Q: The target is a DUF1540 domain-containing protein: MPKLNCCANNCTHNSENYCCRNQIDVGGENATHSGGTCCESFQESDGSFTNSIQSPNTNLSIACNATNCIHNSNCQCDAESVSVSGVSACTSEQTECSSFYAR

The starting minibinder is: RSRREEVELIRRRMLARRGRIDVPETESPKGRFVRARARVGGRRLELHASLLNYEGEARLNVYENGRRRRATAAEAERALAELERLAALQ

Predicted structure:
């Protein structure tokens, strides 16, 4: 399972650049570079939900539709580490997998 | 009509409803983004129109109670109509 560093600091699942989900979905079918990808699991924090107990993960399962990426093995990411960018993102489309590398 | 033109049309229709619907607009290095949002009771609906700098791509997404899906232009038009209906109930 990849080690994830996620810079999407507005995501409800983000805790100090860790992700509190056990699994995320990365989109980008037909992407030719990282800008075509995004974290489909992104959810903007709106401040109205305060009672969720979340455990941050250093490693997690990454399902990924970007089949042109060298790290993609049967729609799963097999990279050692993954970086997702998206500082101040308000929507999934403002995030991207910075570790994408086309075959 | 290209996909980007379809999304730009939807984006304009969303912006035309400001004042009736909450329609925040944002910009980032990845592009320009408009969201139309309404919440009535426990139901939350959002329509996002994204004009990306990446390859001139444009995308429509619908969020229903936090769950995201990619939308066609027809689905986006229906979501926008529903947003207007929900906003009138607030």
């Amino acid at each position: 399972m990849p080690k994830l560093n996620c810079c999407a600091n507005n995501c409800t699942h983000n805790s100090e650049n860790y992700c509190c989900r056990n699994q995320i979905d990365v989109g980008g079918e037909n992407a030719t570079h990282s800008g075509g990808t995004c974290c489909e699991s992104f959810q903007e924090s709106d401040g109205s939900f305060t009672n969720s107990i979340q455990s941050p993960n250093t490693n997690l399962s990454i399902a990924c539709n970007a089949t042109n990426c060298i790290h993609n093995s049967n729609c799963q990411c097999d990279a050692e580490s993954v970086s997702v960018s998206g500082v101040s993102a308000c929507t999934s489309e403002q995030t991207e997998c910075s570790s994408f590398y086309a075959r | 009509r290209s996909r980007r033109e379809e999304v730009e049309l939807i984006r304009r229709r969303m912006l035309a409803r400001r004042g009736r619907i909450d329609v925040p607009e944002t910009e980032s290095p990845k592009g320009r983004f408009v969201r139309a949002r309404a919440r009535v009771g426990g139901r939350r609906l959002e329509l996002h129109a994204s004009l990306l700098n990446y390859e001139g791509e444009a995308r429509l997404n619908v969020y229903e109670n936090g769950r995201r899906r990619r939308a066609t232009a027809a689905e986006a038009e229906r979501a926008l109509a529903e947003l207007e209906r929900l906003a009138a109930l607030q």

All structures and binding effects here are computed predictions, plausible but unmeasured.

True or false: the binder mutations R39Y and R59N strengthen predicted binding.

A: False; it is essentially unchanged, so the start remains our reference, the design each mutant builds on. Y39 loses the salt bridge to target D46. N59 gives up target G36 and trades a salt bridge with target E93 for a hydrogen bond, suggesting that a neutral polar partner can serve there.

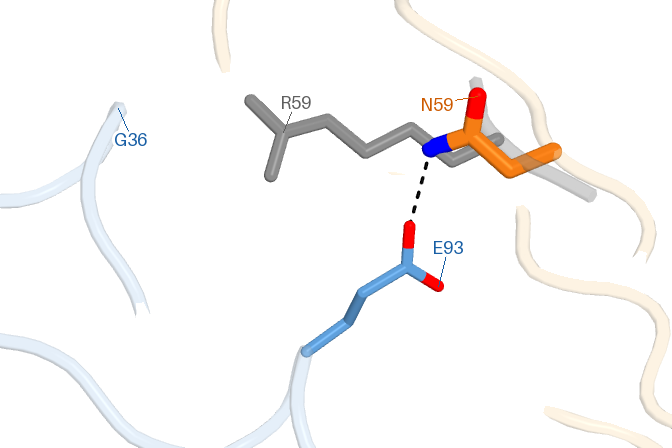
R59N with target G36 and E93, showing the old side chain in gray, the new in orange and target residues in blue. These views use one predicted model apiece and draw its polar contacts as dashes; some don't hold up in repeat predictions, and the text doesn't count them.

Q: Is modelled binding better after S50Y and R59Y, or not?

A: Not better; it's far worse. Binder S50 and R59 both rest against target E93 from neighboring strands, but the mutant has no reliable placement. Two bulky rings may crowd that glutamate.

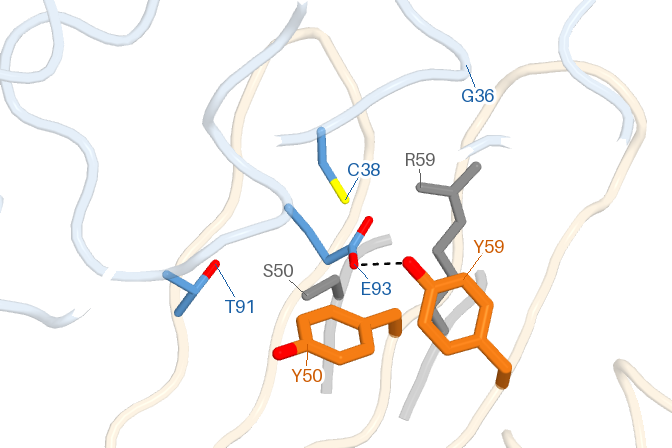
S50Y and R59Y with target G36, C38, T91 and E93.

Q: Would R44I and E55K compromise the binder's hold?

A: Yes, a severe loss is predicted, with no convincing bound arrangement. The original contacts don't explain it: binder R44, on strand 3, has no lasting partner, and binder E55, in a loop, only grazes target T32 and H33.

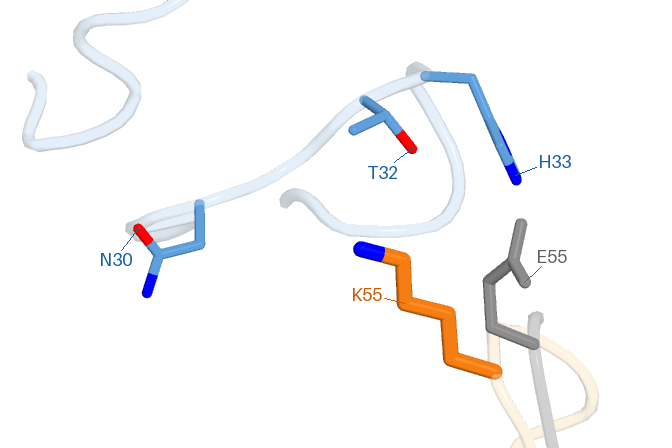
E55K with target N30, T32 and H33.

Q: Would the binder bind better or worse after E55A and R59N?

A: Neither; expected binding is similar. A55 drops the faint contact with target T32 and H33. N59 again replaces the salt bridge to target E93 with a hydrogen bond, while binder S50 gains a bond to that glutamate and binder N61 loses one. These polar partners seem able to rearrange.

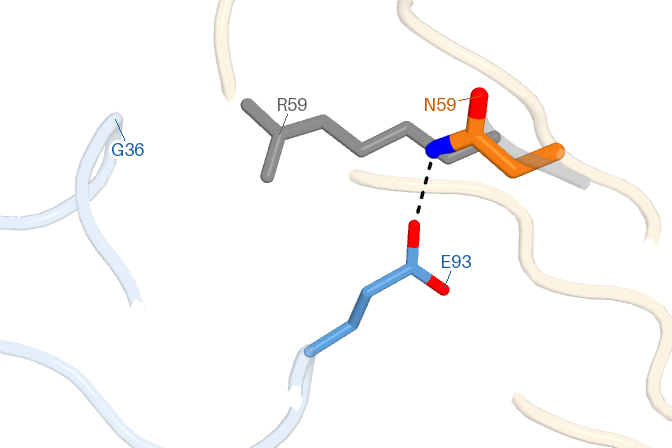
R59N with target G36 and E93.

Q: In which direction do L9R and R68K shift predicted affinity?

A: Upward, making this mutant the reference. On strand 5, K68 keeps arginine's salt bridges to target E40 and E93 and adds a hydrogen bond to target S92. Lysine may fit this acidic patch better. Binder position 9, in helix 1, has no stable target contact either way, though it could contribute indirectly.

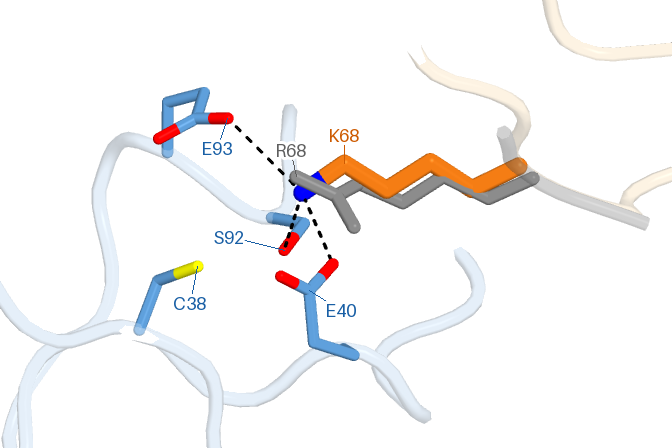
R68K with target C38, E40, S92 and E93.

Q: Would you expect K30S and K68A to help the binder engage?

A: No, I'd expect them to hinder it greatly, and no clear complex emerges. From its loop, binder K30 hydrogen-bonds to the backbone of target T37, E93 and T95. Serine is probably too short to do that, and A68 cannot bridge target E40 and E93. Either loss could be responsible.

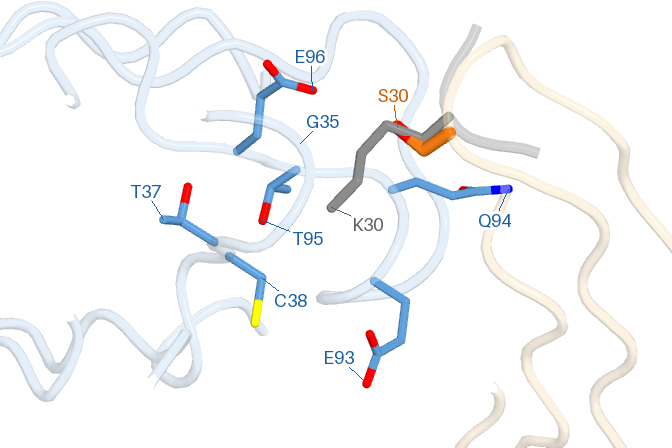
K30S with target G35, T37, C38 and E93 through E96.

Q: True or false: R59L with K68R strengthens binding.

A: False; predicted binding is much weaker, and the binder's position is uncertain. Leucine cannot reproduce R59's salt bridge to target E93 or hydrogen bond to the target G36 backbone. Since the starting binder accommodates R68, I suspect the greasy leucine beside a charged group, though it isn't tried alone.

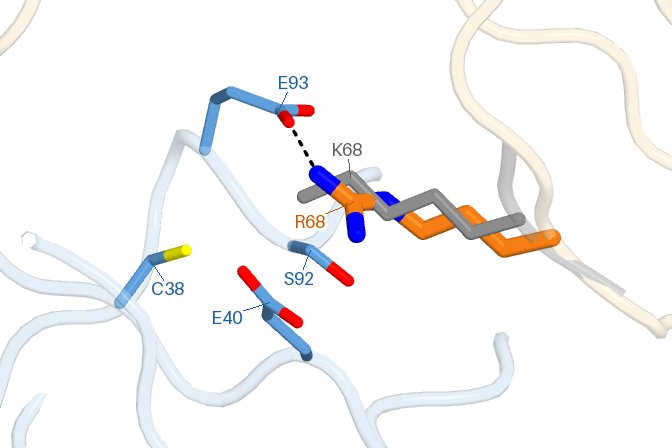
K68R with target C38, E40, S92 and E93.

Q: Is binding better after K30M and R39M, or not?

A: It's predicted to be far worse, without a dependable binding geometry. Methionine is long but lacks the charged tip that binder K30 offers the target backbone and binder R39 offers target D46. An earlier mutant tolerates losing that salt bridge, so K30M is the likelier cause.

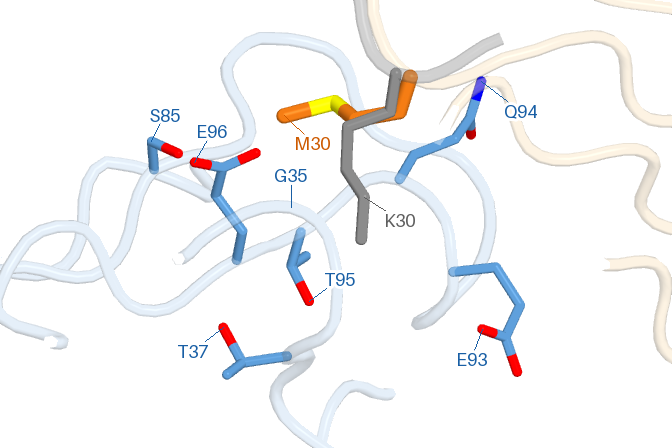
K30M with target G35, T37, S85 and E93 through E96.

Q: Would F33Y and Y54H compromise the hold?

A: Unlikely; the modelled hold stays about the same, and the reference stands. On strand 2, Y33 lies against target T91, E93 and Q94, as phenylalanine does. In its loop, H54 preserves the hydrogen bonds to target T32 and packing against target H33, G35 and G36. Similar rings apparently do similar work.

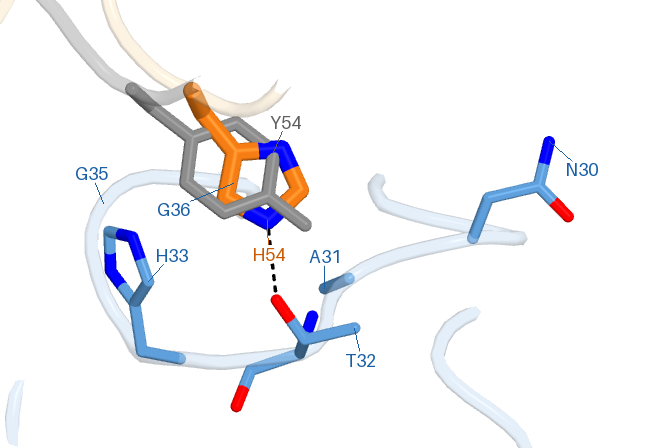
Y54H with target N30 through H33, G35 and G36.

Q: Would binding be better or worse after S28G and K68R?

A: Worse, by the prediction. R68 keeps both salt bridges but loses the hydrogen bond to target S92, consistent with a preference for lysine. G28 also loses a glancing contact with target Q94 and may loosen strand 1, so the blame could be shared.

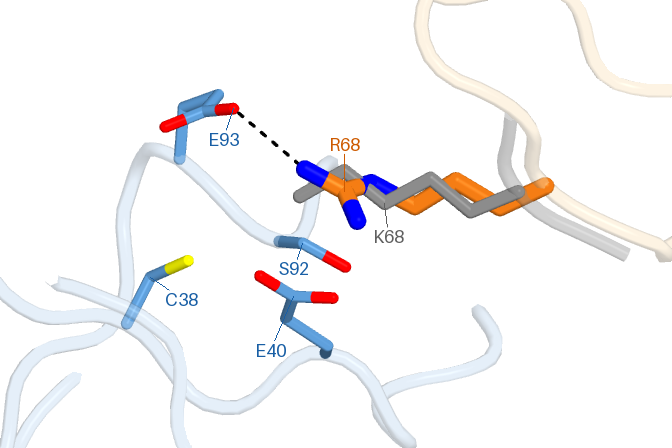
K68R with target C38, E40, S92 and E93.

Q: Predict the direction in which K30Q and Y63W shift affinity.

A: Downward; computed affinity falls steeply, leaving no trustworthy arrangement. Glutamine lacks the positive charge that binder K30 directs at the target backbone. On strand 4, tryptophan replaces a tyrosine that hydrogen-bonds to target T91 and S92, and may be too bulky. Every mutant replacing binder K30 fares badly, although each carries a second mutation.

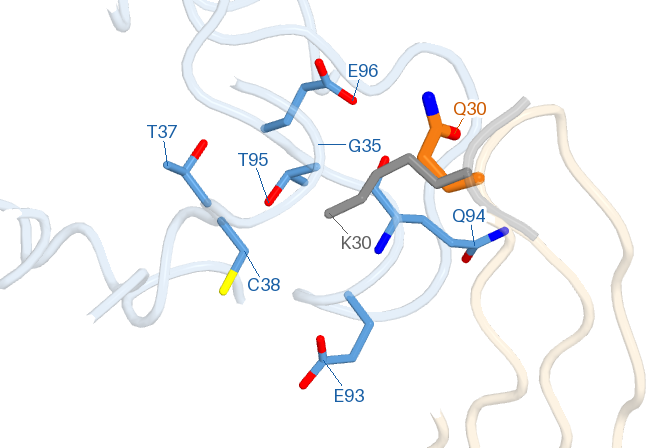
K30Q with target G35, T37, C38 and E93 through E96.

Q: Would you expect I21L and P24K to help engagement?

A: Yes, a large gain is predicted, and this becomes the reference. Where proline has no stable partner, K24 reaches from strand 1 to pair with target E44 and lie against target C90. Binder R37 also gains a salt bridge to that glutamate, although some contacts with target T91 and T32 disappear. Better charge pairing plausibly explains the gain, but L21, in a loop without lasting target contact, may contribute.

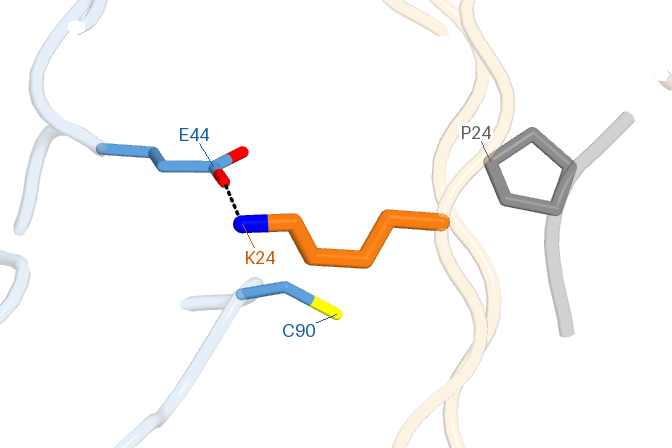
P24K with target E44 and C90.

Q: True or false: F33K with N61H strengthens binding.

A: False; expected binding is far weaker, with no well-defined complex. Binder F33 covers target E93 and Q94, while binder N61 hydrogen-bonds to that same glutamate from strand 4. Flexible lysine may replace the flat ring poorly, and histidine may not fit asparagine's space.

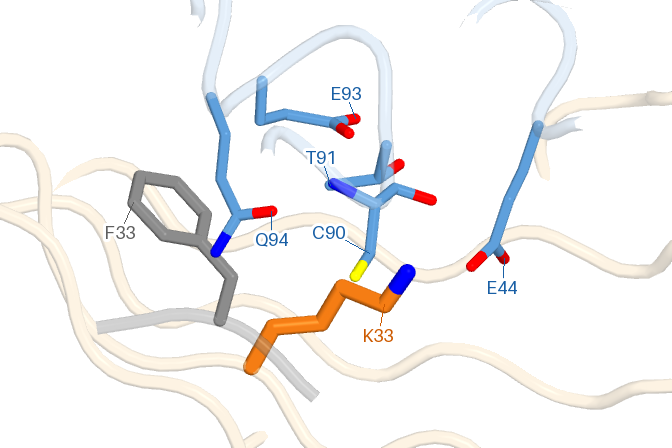
F33K with target E44, C90, T91, E93 and Q94.

Q: Is predicted binding better after R12E and Y63V, or not?

A: Better, yes, and both join the reference. V63 gives up tyrosine's hydrogen bond, by now to the target F42 backbone, while binder R35 gains contact with target T91. Binder position 12, in helix 1, has no persistent target contact before or after. The contacts don't clearly explain the gain; valine's preference for strands might help.

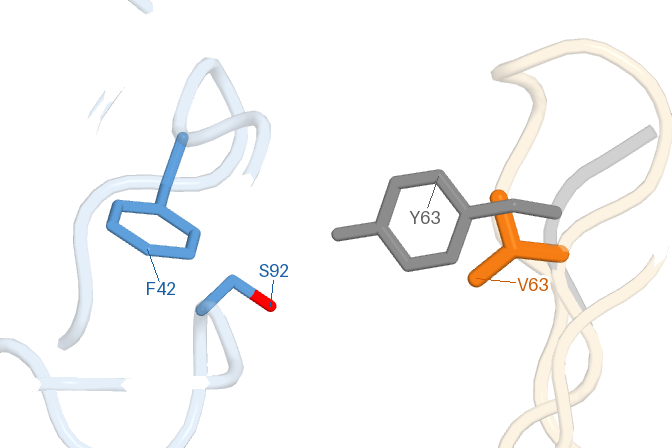
Y63V with target F42 and S92.

Q: Would R37A and Y54D compromise the hold?

A: Yes, the modelled hold weakens. On strand 2, A37 loses the salt bridge to target E44, although binder R44 picks one up. D54 hydrogen-bonds to target H33 but abandons tyrosine's contacts with target T32, G35 and G36. Losing either the arginine or the ring could matter.

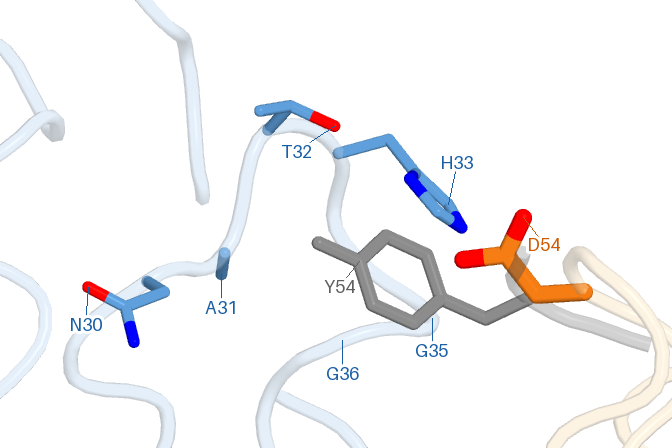
Y54D with target N30 through H33, G35 and G36.

Q: Would the binder bind better or worse after E27N and N61Y?

A: Much worse, the prediction says. On strand 1, N27 loses only a light touch on target Q94. Y61 still hydrogen-bonds to target E93, but binder K68 loses its salt bridge to that residue and binder K30 its packing there. The larger ring may displace the glutamate's other partners.

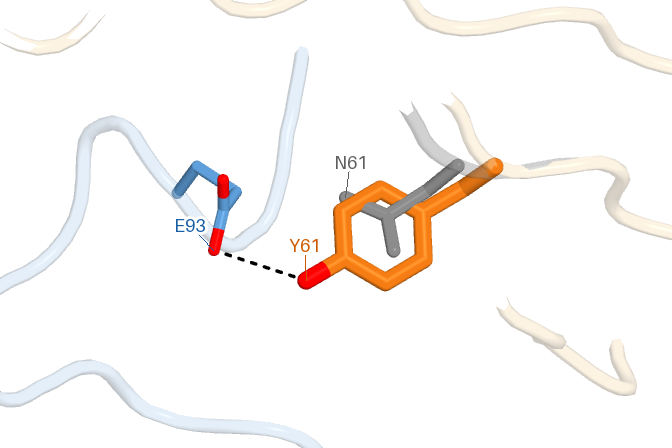
N61Y with target E93.

Q: Which design comes out best overall?

A: The reference carrying L9R, R12E, I21L, P24K, Y63V and R68K, which has a confidently modelled interface and is predicted to bind far better than the start: RSRREEVERIRERMLARRGRLDVKETESPKGRFVRARARVGGRRLELHASLLNYEGEARLNVVENGRKRRATAAEAERALAELERLAALQ

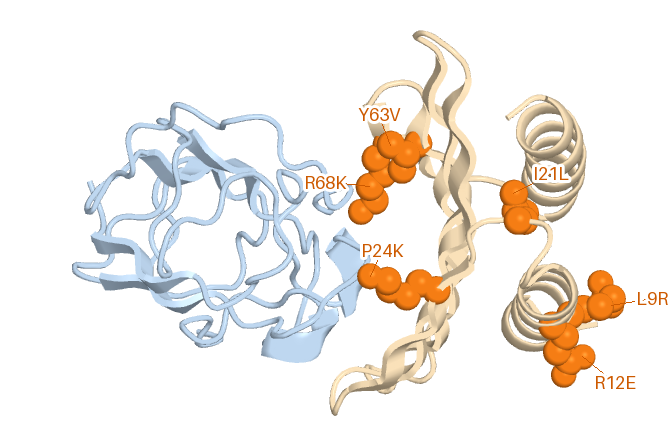
The whole final complex, with the target pale blue, the binder pale orange and side chains that differ from the start as orange spheres.

Q: What does this target want from a binder?

A: The predictions favor well-placed positive charges: binder K30 against the backbone of target T37, E93 and T95, binder K68 between target E40, S92 and E93, and binder K24, R35 and R37 around target E44. The salt bridge to target D46 seems dispensable.

Around target E93, they favor small polar side chains at binder positions 50 and 61, with arginine or asparagine at 59. Rings suit binder positions 33 and 54, and compact valine is enough at 63.

Because the mutations come in pairs, individual preferences remain inferences. Still, the predictions argue against replacing binder K30, removing the charge at binder position 68, swapping either ring for a charged side chain, or crowding target E93 with bulky or greasy replacements for its polar partners.